Mutational analysis of a minibinder designed against a Chloroflexota thioesterase-like protein

Target sequence: MPEITTGLTATRHLVVEGAALYSPTGQSEHSVLSSPAMIMEMEQASVDAVRDQLSDGETTVGFHVDVKHIAPAPAGKQVVTTATLIEITGKKLKFQVDTHCGDVLVGTGFHRRAIIRL

Starting minibinder, 71 residues: MTLEEFFKIAGFDSVEVLYSSGDTLSLRARNRERTVEFFGFRFRNYFFLYPADYPPDDGSQNLLIFPLDLR

Here is the predicted structure of the unmutated complex.
Amino acid sequence: MPEITTGLTATRHLVVEGAALYSPTGQSEHSVLSSPAMIMEMEQASVDAVRDQLSDGETTVGFHVDVKHIAPAPAGKQVVTTATLIEITGKKLKFQVDTHCGDVLVGTGFHRRAIIRL
Amino acid sequence: MTLEEFFKIAGFDSVEVLYSSGDTLSLRARNRERTVEFFGFRFRNYFFLYPADYPPDDGSQNLLIFPLDLR
Repeated sequence: MPEITTGLTATRHLVVEGAALYSPTGQSEHSVLSSPAMIMEMEQASVDAVRDQLSDGETTVGFHVDVKHIAPAPAGKQVVTTATLIEITGKKLKFQVDTHCGDVLVGTGFHRRAIIRL
Repeated sequence: MTLEEFFKIAGFDSVEVLYSSGDTLSLRARNRERTVEFFGFRFRNYFFLYPADYPPDDGSQNLLIFPLDLR
């Protein structure tokens, strides 16, 4: 069986459109990546990072998000989100998660997941 | 996954729903050290649960994400 180790990582790409949009002014031309949509990319990247190393009958459930959403990613742009496993404590996993739009850091922080048996 | 099972994973001993609608949730969770009230809203297949003393609008997002379906 493969083992879960720190350093496992995955990257996701998302075009900022549709359900990922939020307009702070209510006008569509001001739409940007919403905080919830960014967080969901971070969560899914964390799922992807460990998927191949889980044992049969195991999955992860995310529970904690501690991030800062610090720059806008405008509608139509692509964001790139990376999750990296940085800490393992028993069945609990801590990921560093980052989202970029080109060279701009859009959001950064941590996400915690727990391994559970289905 | 039940709300109670989820909150045990998150480090709480108990949770009480204070108010619930289809799109919002207010609850109180406690352990030996603290009691925390959460306000939550639905986003896709999750409830995003923020502590009731949510920090100023400086971009900080500290929350629990409760999955409404688990595969």

The target was a fluoroacetyl-CoA-specific thioesterase-like domain-containing protein from Chloroflexota. The site combined a helical surface (target Ser35, Pro36, Ala37, Ile39, Met40 and Glu43) with a strand running from target Thr60 to His69. All structures were computed, and every statement about binding is a prediction drawn from a modeled interface, not a measurement.

In the starting design, the binder's fifth strand paired with that target strand through backbone hydrogen bonds. Aromatic residues from the binder's third and fourth strands covered the helical surface, and its first helix rested against target Phe63. Mutations always refer to the binder, and each variant was made from the best design so far.

Tyr46His/Asn62Lys was expected to be a stronger binder than the starting design. On the binder's fourth strand, histidine preserved the tyrosine's contact with target Met40 and hydrogen bond to target Glu43, and added packing against that glutamate. On the fifth strand, position 62 exchanged a hydrogen bond to target His64 for contact with target Asp66, whose negative charge plausibly suited lysine. This variant did not separate the two contributions, and both mutations were carried forward.

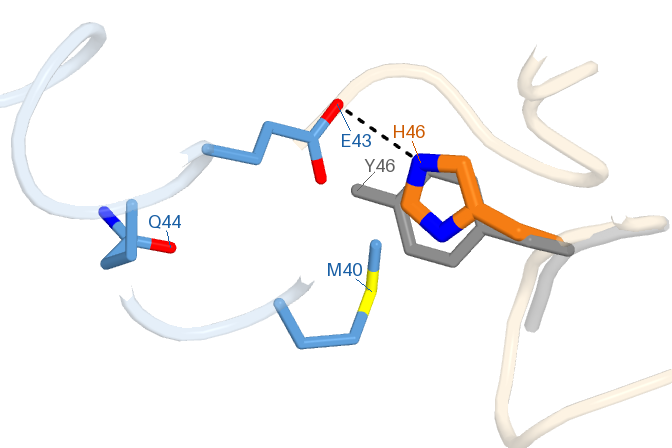
Tyr46His beside target Met40, Glu43 and Gln44, with the old side chain in gray, the new one in orange and target residues in blue. Each close-up shows one of several predicted models, with close polar atoms joined by dashes; the text goes by what most predictions agree on, which may be fewer bonds.

Phe43Leu was predicted to be severely damaging and was discarded. From the binder's third strand, phenylalanine had covered target Pro36, Ala37 and Met40, whereas leucine reached only Pro36. Hydrophobic character alone appeared insufficient here, probably because a broad ring was needed to span this part of the helix.

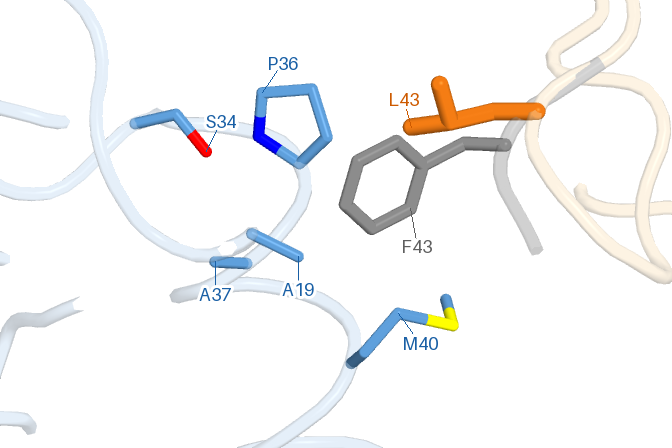
Phe43Leu with target Pro36, Ala37 and Met40.

With Gln61Tyr, predicted affinity was higher, and this variant became the best design so far. The fifth-strand residue kept its backbone hydrogen bond to target Val67, though it no longer packed against that residue. Tyrosine stayed against target Ser35 and Ile39 and added a hydrogen bond to Ser35, suggesting that a ring with a polar tip suited this mixed surface. The gain came although binder Phe41 lost contact with target Pro36 and binder Asp58 lost a salt bridge to target Lys68.

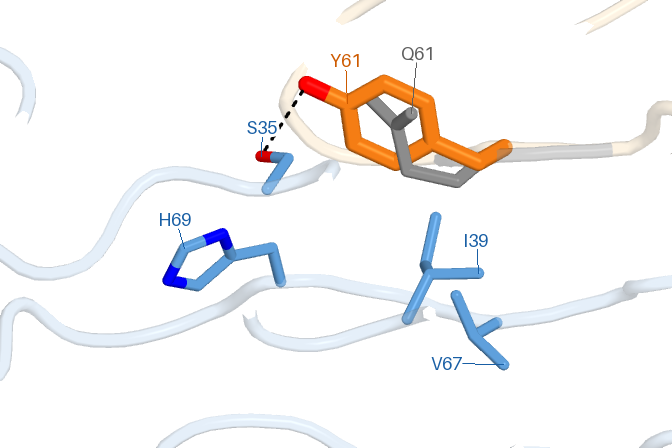
Gln61Tyr among target Ser35, Ile39, Val67 and His69.

Arg44Asp was expected to be a much weaker binder and was not kept. The arginine, in a binder loop, had only grazed target Ala19, Ala20, Ala37 and Met40, and aspartate made no lasting contact. Such small losses did not explain the size of the effect, although the reversed charge may have altered the loop's shape or electrostatics.

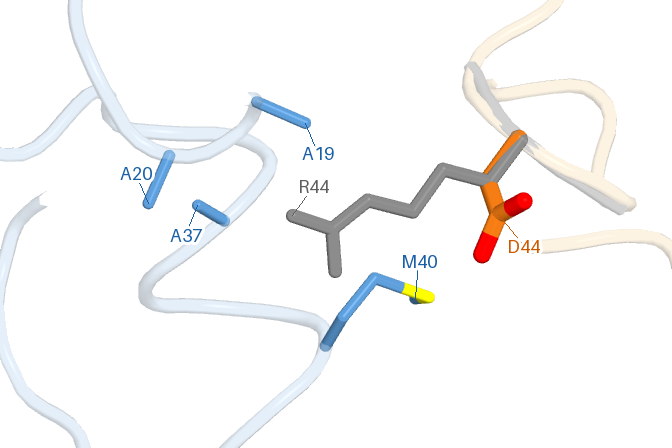
Arg44Asp with target Ala19, Ala20, Ala37 and Met40.

Phe48Ala/Gly59Ser was predicted to be very harmful and was rejected. The variant could not be placed reliably on the target, so its contacts were unknown. Previously, binder Phe48 on the fourth strand had lain against target Pro36, Ile39 and Met40, and binder Gly59, in a loop, had formed a backbone hydrogen bond with target His69. Removing the ring, restricting the flexible glycine backbone, or both could have been responsible.

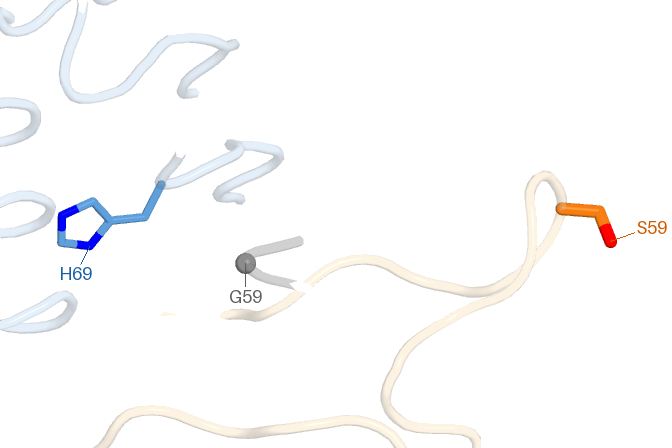
Gly59Ser near target His69, with the variant superimposed on the earlier design's pose.

Ser60Arg/Arg71Glu was predicted to be tolerated, with essentially no change, and was not adopted. On the binder's fifth strand, serine had only brushed target Val67 and Lys68, while arginine formed a salt bridge with target Asp66 and leaned against Lys68. The binder's C-terminal residue went from no persistent contact to a marginal one with target Thr59. A new salt bridge thus brought no evident net benefit, perhaps because water competes well for surface charges.

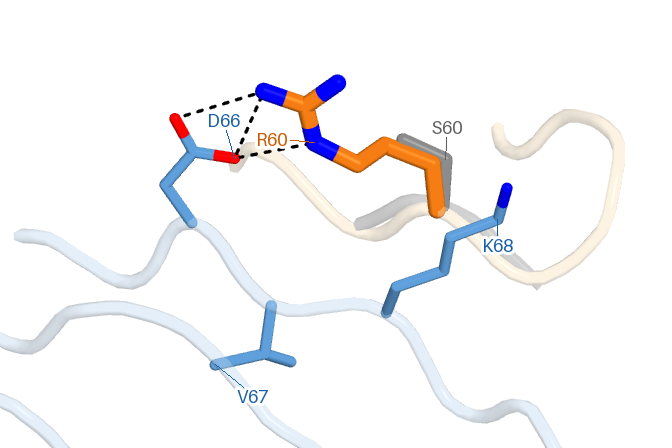
Ser60Arg alongside target Asp66, Val67 and Lys68.

Met1Val left predicted affinity about the same, and methionine was retained. The binder's N-terminal methionine had rested on target Val61, whereas the shorter valine only skimmed target Val61 and Ile116. This contact at the end of the chain therefore seemed to contribute little.

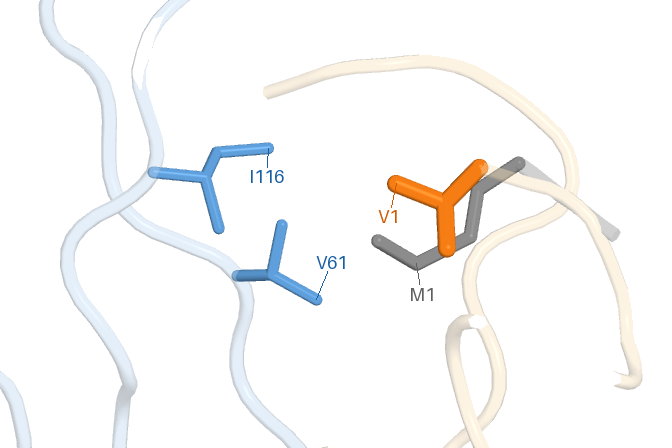
Met1Val with target Val61 and Ile116.

For Phe6Tyr/Leu70Ser, predicted affinity was far lower, and the pair was dropped. In the binder's first helix, tyrosine maintained the contact with target Phe63, reached target Val61 and hydrogen-bonded to the backbone of target Gly62. In the binder's tail, serine gave up the leucine's contact with target Val61. Binder Ile65 also lost its packing and backbone hydrogen bond with target Phe63. Disturbed strand pairing may have outweighed the new contacts, but neither mutation could be singled out.

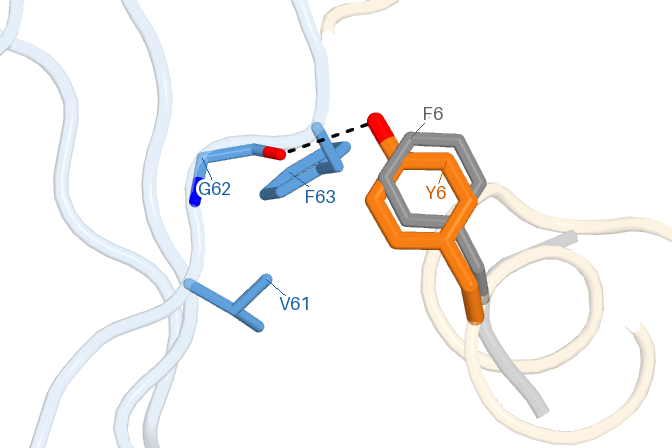
Phe6Tyr next to target Val61, Gly62 and Phe63.

Leu64Ala was predicted to be highly damaging and was set aside. This fifth-strand leucine had contacted target Phe63 and His64, while alanine scarcely reached Phe63. Although new contacts appeared elsewhere, neighboring binder Ile65 lost its backbone hydrogen bond to target Phe63 and its packing with target Phe63 and His111. The leucine probably helped hold the paired strands together in addition to burying surface of its own.

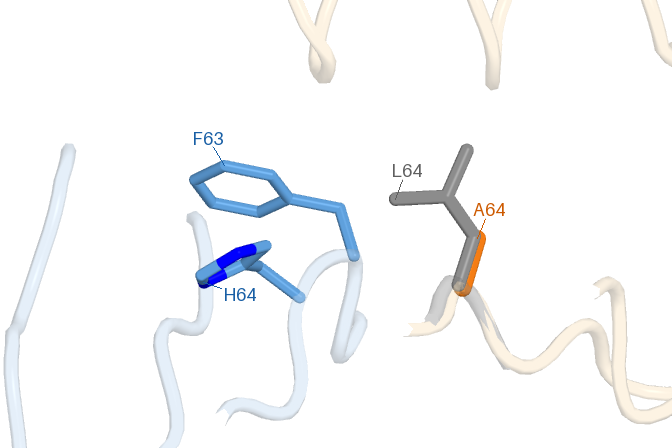
Leu64Ala opposite target Phe63 and His64.

Phe6Val/Leu64Val was expected to be a far weaker binder and was not retained. No dependable model of the complex emerged. Binder Phe6, from the first helix, and Leu64, from the fifth strand, had both touched target Phe63. Shortening them together plausibly left that ring poorly enclosed, though their separate effects were unresolved.

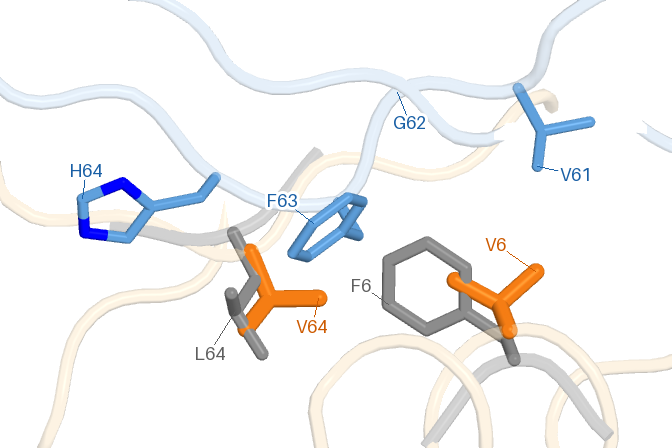
Leu64Val and Phe6Val with target Val61, Gly62, Phe63 and His64.

Arg44Phe/Ile65Tyr lowered predicted affinity sharply and was discarded. Phenylalanine in the binder loop settled against target Ala19, which arginine had only grazed. On the fifth strand, isoleucine had fitted among target Met40, Glu43, Phe63, Val65 and His111 and made a backbone hydrogen bond to Phe63, but tyrosine held no stable contact. The ring was probably too large for this pocket, although losing binder Arg44 may also have mattered.

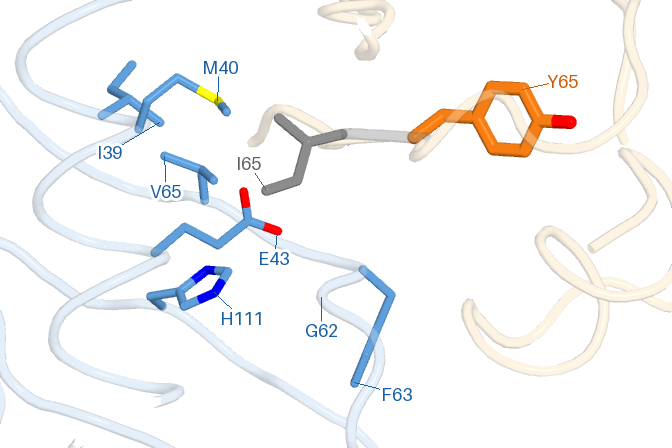
Ile65Tyr with target Met40, Glu43, Phe63, Val65 and His111.

Pro67Ala was predicted to be harmful, so proline stayed. This fifth-strand residue had lain against target Val61, and alanine made no consistent contact. Proline may have supplied both a small hydrophobic surface and useful backbone rigidity. A restored salt bridge between binder Asp58 and target Lys68 did not make up the difference.

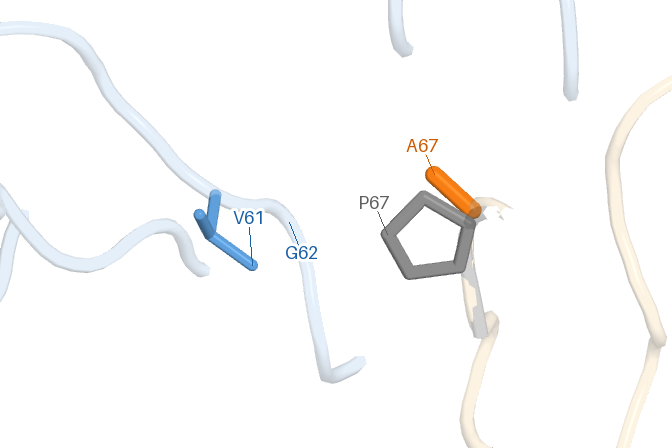
Pro67Ala near target Val61 and Gly62.

Lys62Phe was expected to be a weaker binder and was not carried forward. On the fifth strand, phenylalanine touched target His64 as well as target Asp66, which the lysine had contacted, while binder Ile65 lost contact with target Met40. A positive, flexible side chain likely suited this polar face of the target strand better than a hydrophobic ring.

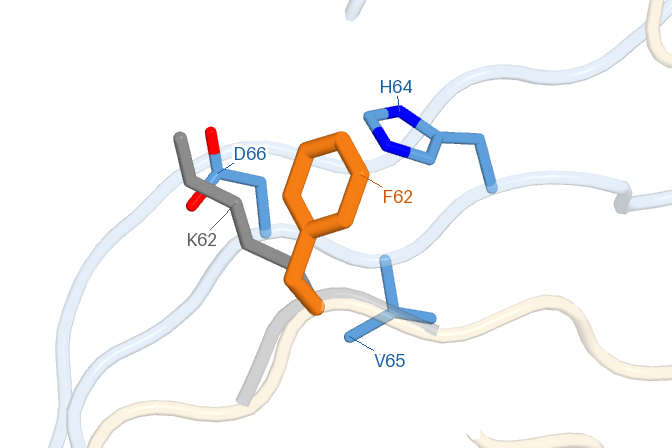
Lys62Phe across from target His64, Val65 and Asp66.

Tyr61Gly/Ile65Leu was predicted to be strongly damaging and was rejected. Both fifth-strand positions kept their backbone hydrogen bonds, but glycine gave up the side-chain contacts with target Ser35 and Ile39. Leucine gained target Ile39 while losing packing against target Phe63 and His111. Binder Gly59 also lost its backbone hydrogen bond to target His69. Backbone pairing at the mutated positions apparently did not suffice, although the cost could not be divided between them.

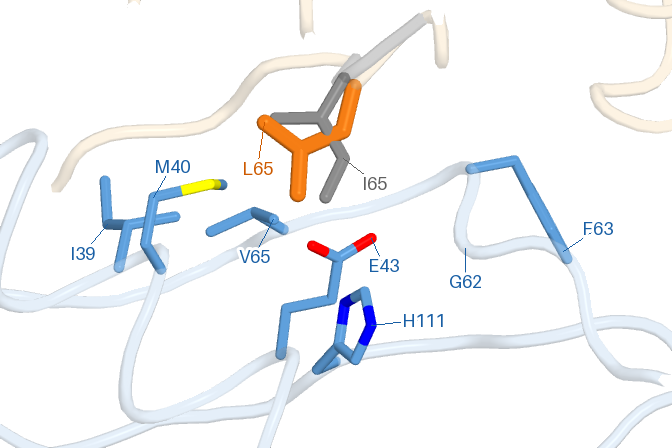
Ile65Leu amid target Ile39, Met40, Glu43, Phe63, Val65 and His111.

With Phe43Trp/Tyr61Arg, predicted affinity was lower, and neither mutation was kept. Tryptophan on the third strand covered target Pro36, Ala37 and Met40, as phenylalanine had. Arginine on the fifth strand preserved the hydrogen bonds to target Ser35 and Val67 but traded packing against target Ile39 for Val67. Poorer coverage of Ile39 or the extra bulk of tryptophan could have accounted for the decline.

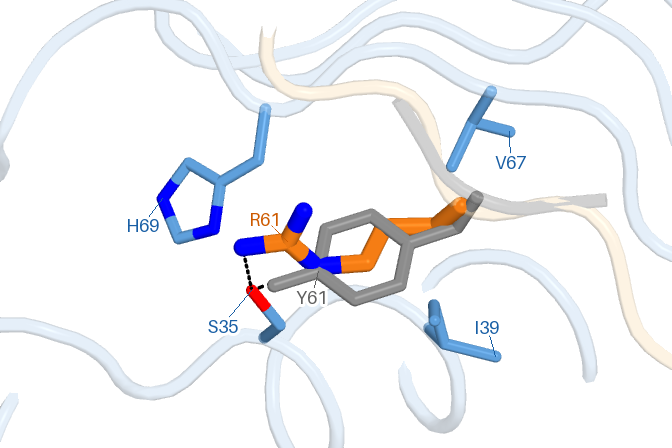
Tyr61Arg with target Ser35, Ile39, Val67 and His69.

His46Tyr, a return to the starting residue, was expected to give a much weaker binder, and histidine remained. Both residues touched target Met40 and hydrogen-bonded to target Glu43 from the fourth strand, and tyrosine also packed against Glu43, so the direct contacts did not explain the result. Binder Ile65 lost target Met40 and gained target Gly62, hinting that the larger ring shifted nearby packing. This single mutation showed that the predictions preferred histidine in its own right, at least in this background.

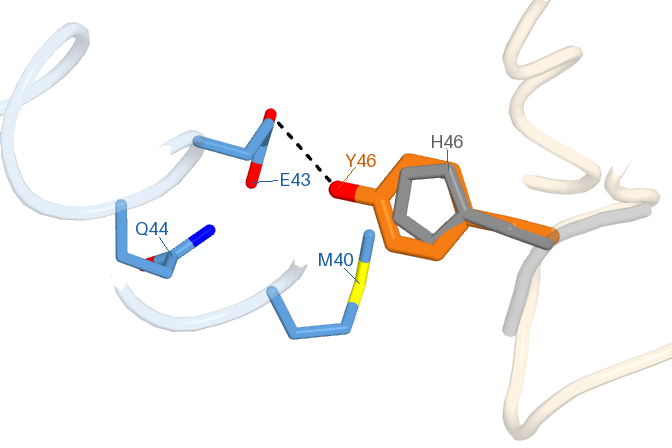
His46Tyr beside target Met40, Glu43 and Gln44.

Phe43Val/Leu64Tyr was predicted to be very harmful and was dropped. Its position on the target was too uncertain for contacts to be assigned. Valine removed the third-strand ring that had covered target Pro36, Ala37 and Met40, echoing Phe43Leu. Tyrosine on the fifth strand may also have crowded target Phe63 and His64, but that mutation was not tested alone.

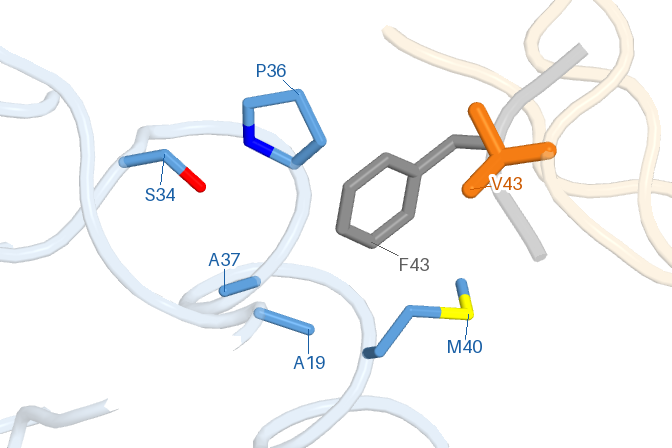
Phe43Val with target Pro36, Ala37 and Met40, the variant being overlaid on the earlier design's pose.

Gly11Asp/Ser60Asn was predicted to be advantageous, and both mutations were kept. In a binder loop where glycine had made no regular contact, aspartate formed a salt bridge with target Lys92. On the fifth strand, asparagine only brushed target Val67 and Lys68, as serine had. The new charge pair offered a plausible explanation, but no variant isolated either mutation.

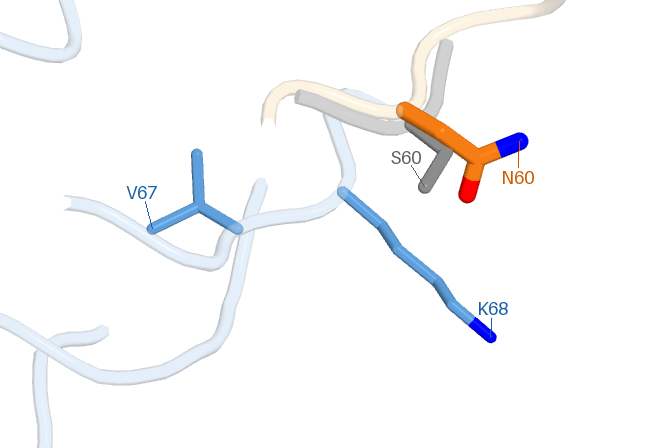
Ser60Asn near target Val67 and Lys68.

This variant was the best design overall. It carried Gly11Asp/Tyr46His/Ser60Asn/Gln61Tyr/Asn62Lys, its interface was modeled with confidence, and its predicted affinity was far higher than that of the starting design.

Final sequence: MTLEEFFKIADFDSVEVLYSSGDTLSLRARNRERTVEFFGFRFRNHFFLYPADYPPDDGNYKLLIFPLDLR

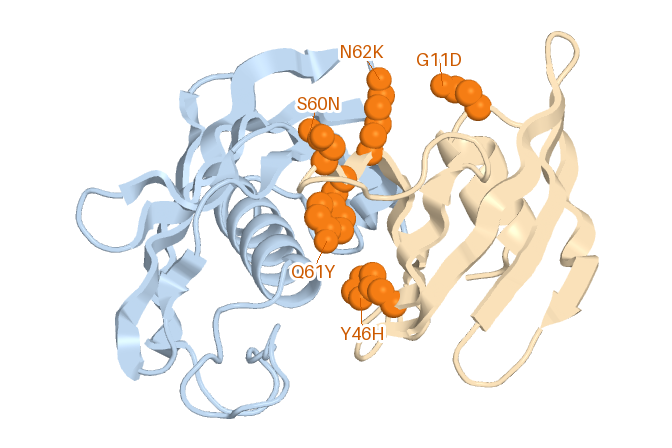
The whole final complex, with the target in pale blue, the binder in pale orange and side chains that differ from the start as orange spheres.

Taken together, the predictions favored a binder that paired with the target strand, using the backbones of binder Gly59, Tyr61, Leu63 and Ile65, and supported that pairing with closely fitted side chains. Binder Ile65 filled the pocket between the target's helix and strands, binder Phe6, Ile9 and Leu64 enclosed target Phe63, and binder Pro67 and Leu70 covered target Val61. Against the target helix, the preferred binder residues were phenylalanine at 43 and 48, histidine at 46 near target Glu43, and tyrosine at 61 near target Ser35 and Ile39. At the rim, the favored design set binder Lys62 by target Asp66 and binder Asp11 by target Lys92, whereas binder positions 1, 60 and 71 appeared permissive.

The predictions argued against smaller side chains at binder positions 43, 64 and 67, aspartate at 44, tyrosine at 46 and phenylalanine at 62. Changes at 6, 48, 59, 65 and 70 were also disfavored, though only as members of pairs. Added contacts were not expected to help when strand pairing or the fit of the hydrophobic residues suffered in exchange.